A valine on the helical surface of an archaeal HEPN domain-containing protein sits at the centre of this site, where both chains of the starting antibody Fv meet it. All structures and effects described here come from computation, not experiment.

Target sequence: MGPAESQQPDDWHRRGEADLSAAEILLENEGDPQVAAALVQQGVEKHLKGWLLARGWRLIRTHDLQRLLDDASTYEHGLVGYYPLCERLTGFYYLERYPFSVDTPTEDVVLKVLADAREFVEDLLSRSHE

Starting antibody: VH: DVQLQESGPGLVKPSQSLSLTCTVTGYSITSGPGWNWIRQFPGNELEWMGYISSLGDTSYNPSLKSRISITRDTSKNQFFLQLNPVTTEDTATYYCARLDEDSGELAYWGQGTLVTVSA VL: DIKMTQSPSLMSASPGEKVTMTCSASSSVSMFYWYQQKPRSSPKPWIYLTSNLASGVPARFSGSGSGTSYSLTISSMEAEDAATYYCQQFKSGRMTFGAGTKLEIK

The predicted pose of the binder on its target:
Amino acid sequence: MGPAESQQPDDWHRRGEADLSAAEILLENEGDPQVAAALVQQGVEKHLKGWLLARGWRLIRTHDLQRLLDDASTYEHGLVGYYPLCERLTGFYYLERYPFSVDTPTEDVVLKVLADAREFVEDLLSRSHE
Amino acid sequence: DVQLQESGPGLVKPSQSLSLTCTVTGYSITSGPGWNWIRQFPGNELEWMGYISSLGDTSYNPSLKSRISITRDTSKNQFFLQLNPVTTEDTATYYCARLDEDSGELAYWGQGTLVTVSA
Amino acid sequence: DIKMTQSPSLMSASPGEKVTMTCSASSSVSMFYWYQQKPRSSPKPWIYLTSNLASGVPARFSGSGSGTSYSLTISSMEAEDAATYYCQQFKSGRMTFGAGTKLEIK
């Protein structure tokens, strides 16, 4: 049996924060905005998974943040406003992995998305579970 | 109390653009979960058109995606619908509505404004 | 795209009768709602998250369901319950309404 993904919420939050911090450092140092955008998606994905695992959610392997938010909405209904952000972030994961012939996000766009993602994660972490 | 009020022209010609305004009082559009446009056709069918979040991001009904734009002016606490181009099939009563923060239901609706698309 | 099918499209009930109407989805939904609409009025929240009564909704109303199959029940019909009832699903940031069930008083 190969190595299993962690079931510990804190492991996911720690790795998610590392991804968001890496995106921030990249943007501050003239790094590629498309790569930074994918890191923002990964950071949010991991924070969402950590948040869900703390509530008894069974881990699923997905990069679709709208699906993760659908699962989160079974526990917390006040998250419906974040669906457009999650849709946009999901697009960044696939855009980085599969270079299409479409325009990539600019630095200014990714800076705003990072700020919005930080706000979402702060809101997410502010909610108690039980 | 949150109140929403639709405004705009009641008559639009085919192939032109439909533009509507929702004016919100009693709640900031930069807060809360989502600011929606819904329309009701003469046969009473309801269609969700899309929403703009408190963060300014949008989600649209895929059937309208090539024609719809939802934007906002946070200084006036207003959000807008643009549908371009329109046909007579776009004749409907247009509502703006806010999602409830806790339940996710469409809790607060405007009174609706009839838009007729006719030559 | 999730399609919502309401049944029946039109029904009548006498005062005191039990009323049940249904809504089925083409695939599993995330959150599920009912709205009541009377003529010349906006739809009103009626039942949220499958089974919770919105503010001011009489206790004779109830909702149930899961997955793709949902229902609204009135335990004892009253004249004021005559209206059109719409179901609505929410999943992945998108909403779809049923075509409505028109409920008339006999």

That valine is Val80, with numbering sequential along each chain. Antibody residues are marked heavy or light, and all others belong to the target. Each step is made on the best design so far and compared with it.

Would the heavy S59N and heavy E101I variant be a stronger or a weaker candidate for binding?

Prediction: Much weaker, it seems. Heavy Ser59 lightly touches Pro84 and Glu87, and heavy Glu101 grazes His77 and Gly78. The variant has no reliable docked arrangement, so its contacts cannot show which substitution is responsible. Both are dropped.

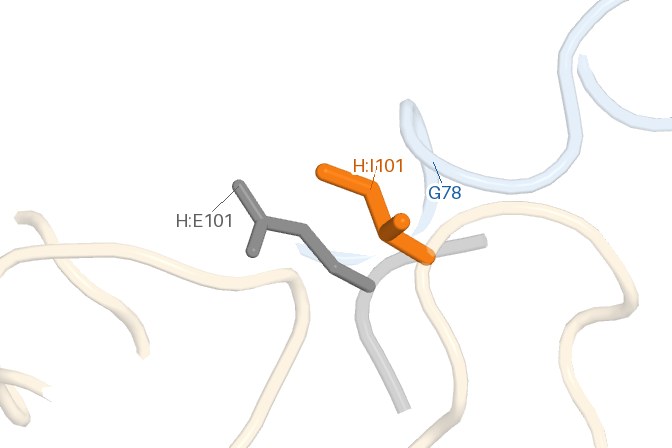
Heavy E101I near Gly78, with the old side chain gray, the new one orange and target residues blue. Throughout, dashed lines are the polar contacts of just the one model drawn; the discussion ignores those that don't recur across predictions.

Does heavy S54K enhance binding?

Prediction: Yes, it does. Heavy Ser54, in CDR-H2, has no consistent contact, whereas lysine just reaches Tyr82, Glu119 and Asp123. Its long, positive side chain probably suits this acidic patch. The substitution is carried forward.

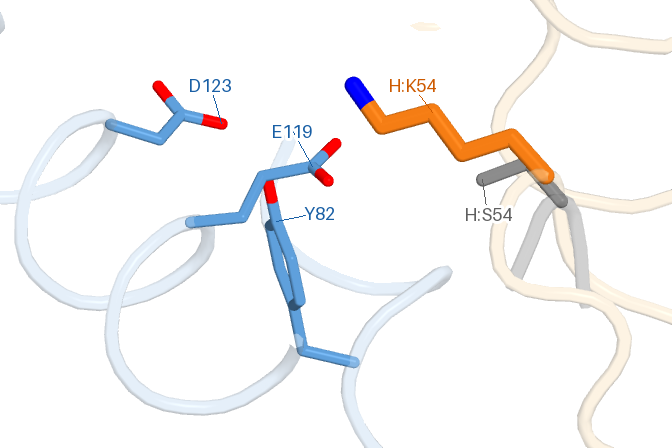
Heavy S54K with Tyr82, Glu119 and Asp123.

Is binding gained or reduced with light L49H and light S92H?

Prediction: Reduced. Light His49 keeps leucine's packing against His77 and adds a hydrogen bond. Light His92 preserves serine's hydrogen bonds to Gln66 and Asp70 and also rests against Gln66. Heavy Pro33 loses Val80, but the contacts, mostly gains, do not explain the decline. Neither substitution stays.

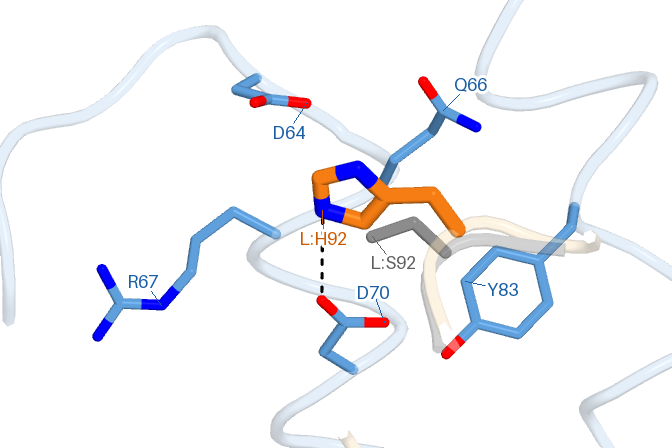
Light S92H with Gln66, Asp70 and nearby residues.

Would heavy D102Y with light S92Y make a stronger or a weaker candidate?

Prediction: Weaker, it seems. Heavy Tyr102, like the aspartate, only skims His77 and Gly78. Light Tyr92 lies against Gln66 and Asp70 but gives up serine's hydrogen bonds to Asp70. Rings may fit poorly at light 92, although neither histidine nor tyrosine is tested alone. The pair is dropped.

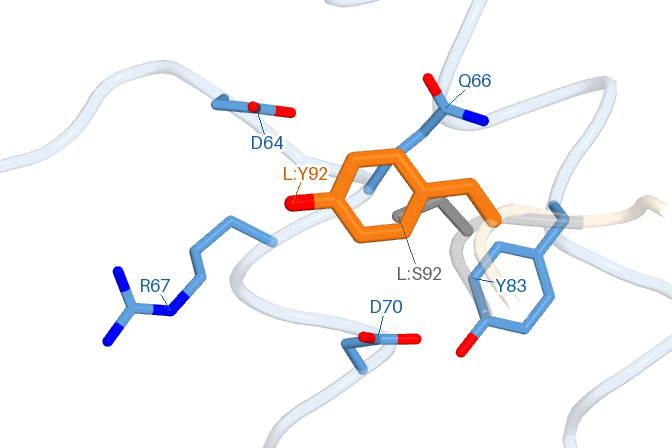
Light S92Y with Gln66, Asp70 and nearby residues.

Does light G93A enhance binding?

Prediction: No, it greatly reduces binding. Light Gly93, in CDR-L3, grazes Tyr83, while alanine presses against it. The added methyl may crowd the ring, or the loop may need a backbone shape that only glycine adopts easily. Glycine stays.

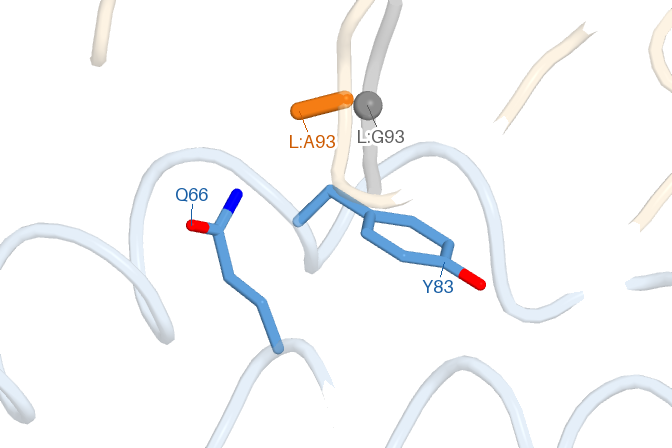
Light G93A with Gln66 and Tyr83.

Is binding gained or reduced with heavy E101D and heavy S103T?

Prediction: Neither; it is about the same. The shorter heavy Asp101 still skims Gly78 but no longer His77, which heavy Thr103 brushes where serine had no stable contact. These conservative changes lie at the fringe of the interface, which may explain their small effect. Neither is adopted here.

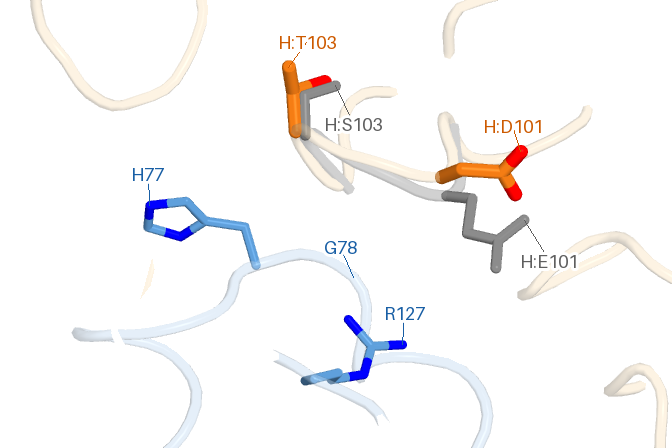
Heavy E101D and S103T with His77, Gly78 and Arg127.

Would the heavy G104A and light S30N variant be a stronger or a weaker candidate?

Prediction: Stronger, it seems. In CDR-H3, heavy Ala104 turns glycine's faint contact with Val80 into nonpolar packing, though heavy Pro33 loses that valine. In CDR-L1, light Ser30 only brushes Asp70 and Ser73, whereas asparagine lies against Asp70 and hydrogen-bonds to its backbone. Either could help, and both are carried forward.

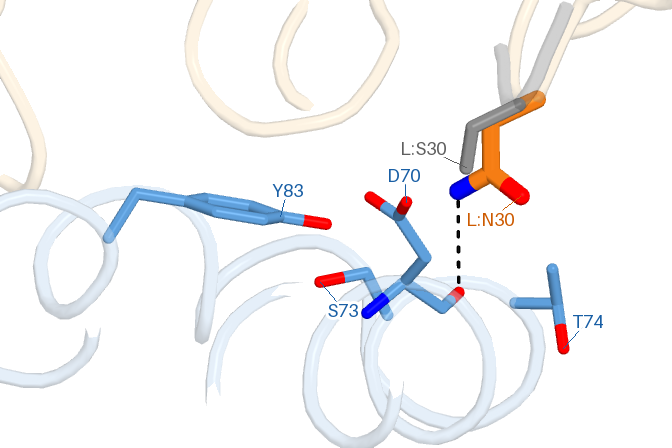
Light S30N with Asp70, Ser73, Thr74 and Tyr83.

Do heavy D57E and heavy S103K enhance binding?

Prediction: No, binding is essentially unaltered. Heavy Glu57 keeps aspartate's contact with Pro84 and salt bridge to Arg88, and adds a bridge to Lys112. It remains near the like-charged Asp116, however, which may limit any benefit. Heavy Lys103 loses serine's slight touch on His77. Neither is kept.

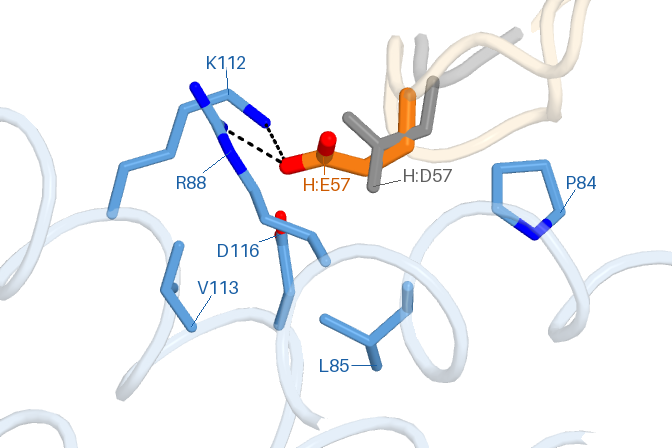
Heavy D57E with Pro84, Arg88, Lys112 and Asp116 among the residues drawn.

Is binding gained or reduced with heavy S59L and light F90H?

Prediction: Neither; it hardly changes. Heavy Leu59 settles against Pro84 and Glu87, where serine only grazed Pro84. Light His90 covers Val80 and Tyr83 as phenylalanine does. Both may be tolerated, or extra packing may offset a more polar ring. The best design so far stands.

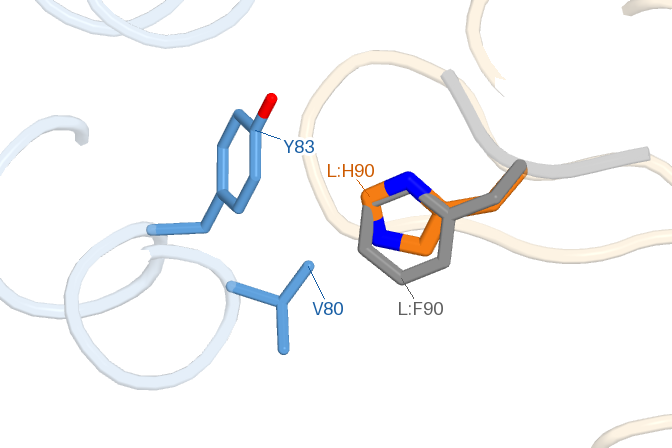
Light F90H with Val80 and Tyr83.

Would heavy D57F make a stronger or a weaker candidate?

Prediction: Weaker, it seems. Phenylalanine spreads across Pro84, Leu85, Arg88, Val113 and Asp116, but forfeits the salt bridge to Arg88 that both aspartate and glutamate can make. Wider coverage apparently does not compensate in such charged surroundings. Aspartate stays.

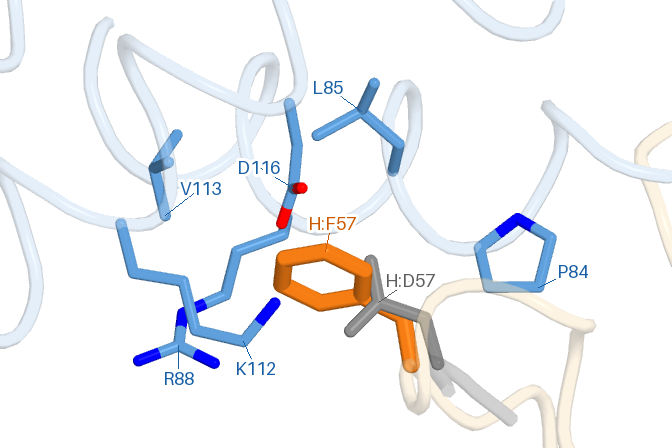
Heavy D57F with Pro84, Leu85, Arg88, Lys112, Val113 and Asp116.

Does the heavy E101D and light M31L variant enhance binding?

Prediction: Yes, it does. Heavy Asp101 again grazes only Gly78, and light Leu31 rests against His77 as methionine does. Nearby, hydrogen bonds form from the heavy Asp102 backbone to His77 and from light Asn30 to Ser73, while heavy Leu55 loses its backbone bond to Lys112. The loops may be better seated, but neither substitution is isolated. Both are carried forward.

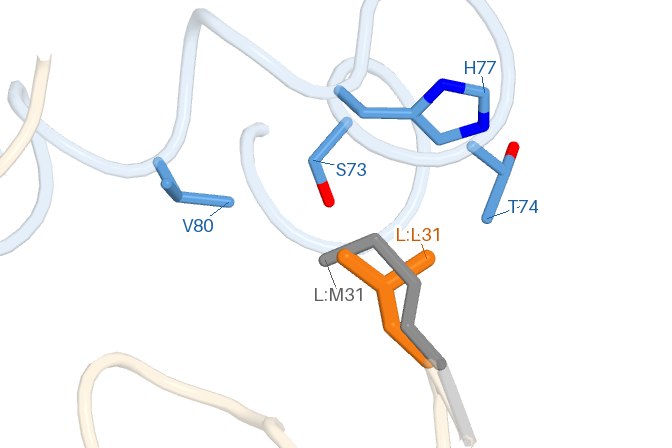
Light M31L with Ser73, Thr74, His77 and Val80.

Is binding gained or reduced with heavy A104L?

Prediction: Greatly reduced. Leucine meets the same His77 and Val80 as alanine, and light Asn30 loses its hydrogen bond to Ser73. The larger side chain probably overfills the space and disturbs the fit. Alanine stays.

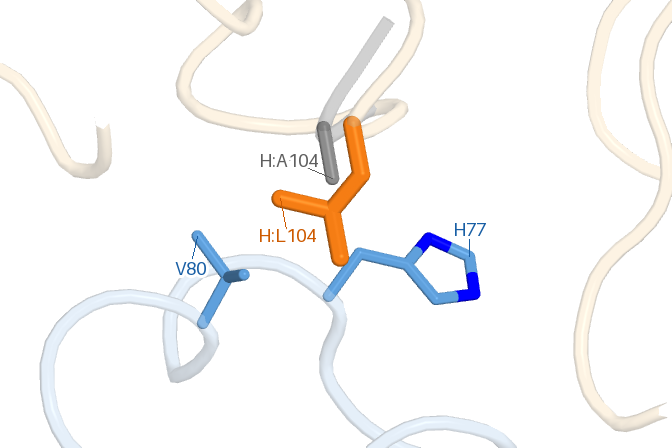
Heavy A104L with His77 and Val80.

Would heavy A104F make a stronger or a weaker candidate?

Prediction: Much weaker, it seems. The ring adds Gly78 and Leu79 to alanine's contacts. However, heavy Lys54 loses a salt bridge to Asp123, and the hydrogen bonds from heavy Asp102 to His77 and light Asn30 to Ser73 disappear. As with leucine, bulk may push the partners out of register. The substitution is dropped.

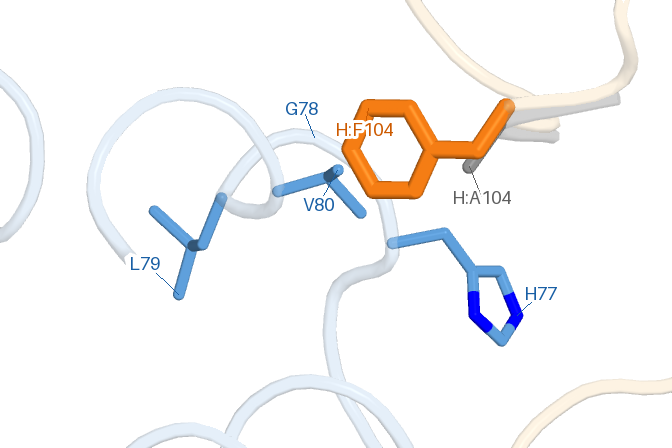
Heavy A104F with His77, Gly78, Leu79 and Val80.

Do light N30S and light L31M enhance binding?

Prediction: No, they reduce binding. Both restore starting residues. Light Met31 keeps the His77 contact, but light Ser30 only brushes Asp70, giving up asparagine's packing and its hydrogen bonds to Asp70 and Ser73. This supports the Asn30 and Leu31 pair without separating their contributions, and the reversions are discarded.

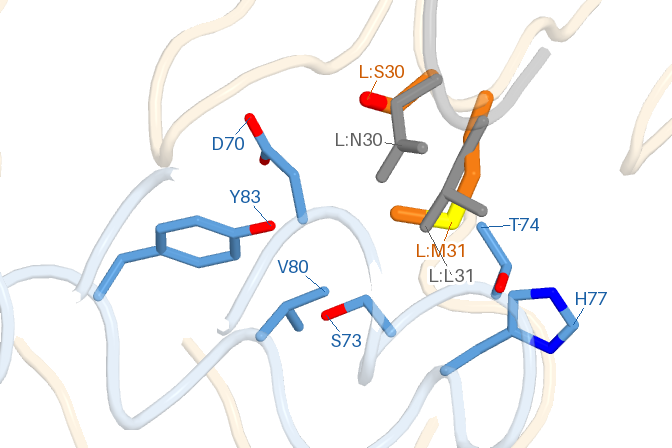
Light L31M and N30S with Asp70, Ser73, His77 and Val80 among the residues drawn.

The best design overall carries heavy S54K, E101D and G104A with light S30N and M31L. It has a confidently modelled interface and is predicted to bind far better than the start.

Final antibody: VH: DVQLQESGPGLVKPSQSLSLTCTVTGYSITSGPGWNWIRQFPGNELEWMGYISKLGDTSYNPSLKSRISITRDTSKNQFFLQLNPVTTEDTATYYCARLDDDSAELAYWGQGTLVTVSA VL: DIKMTQSPSLMSASPGEKVTMTCSASSSVNLFYWYQQKPRSSPKPWIYLTSNLASGVPARFSGSGSGTSYSLTISSMEAEDAATYYCQQFKSGRMTFGAGTKLEIK

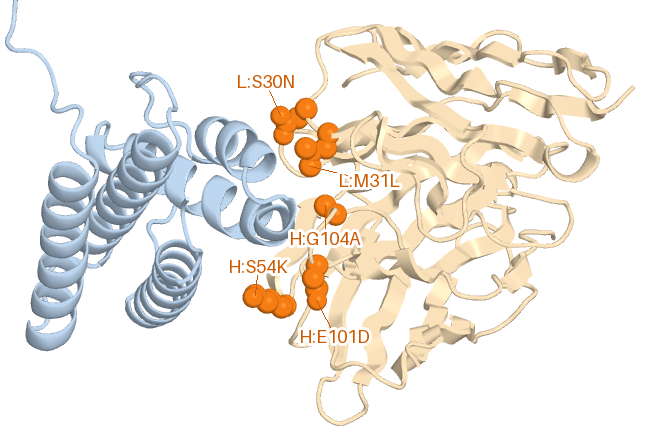
The final complex, with the target pale blue, the antibody pale orange and side chains that differ from the start as orange spheres.

What does this target want from a binder?

The predictions favor close, largely nonpolar packing around Val80 and His77, supplied by heavy Pro33 and Ala104 and light Leu31, Leu49 and Phe90. Heavy Tyr51 and Asp102 add hydrogen bonds there. On one flank, they favor a long positive side chain at heavy 54 that reaches Tyr82 and Asp123, with an acid at heavy 57. On the other, they favor compact polar residues, light Asn30 and Ser92, that hydrogen-bond around Gln66, Asp70 and Ser73, while light Arg94 pairs with Glu87.

They disfavor bulk at heavy 104, even a methyl at light 93, phenylalanine at heavy 57 and, less certainly, rings at light 92. In these models, touching more of the target does not by itself make a better design.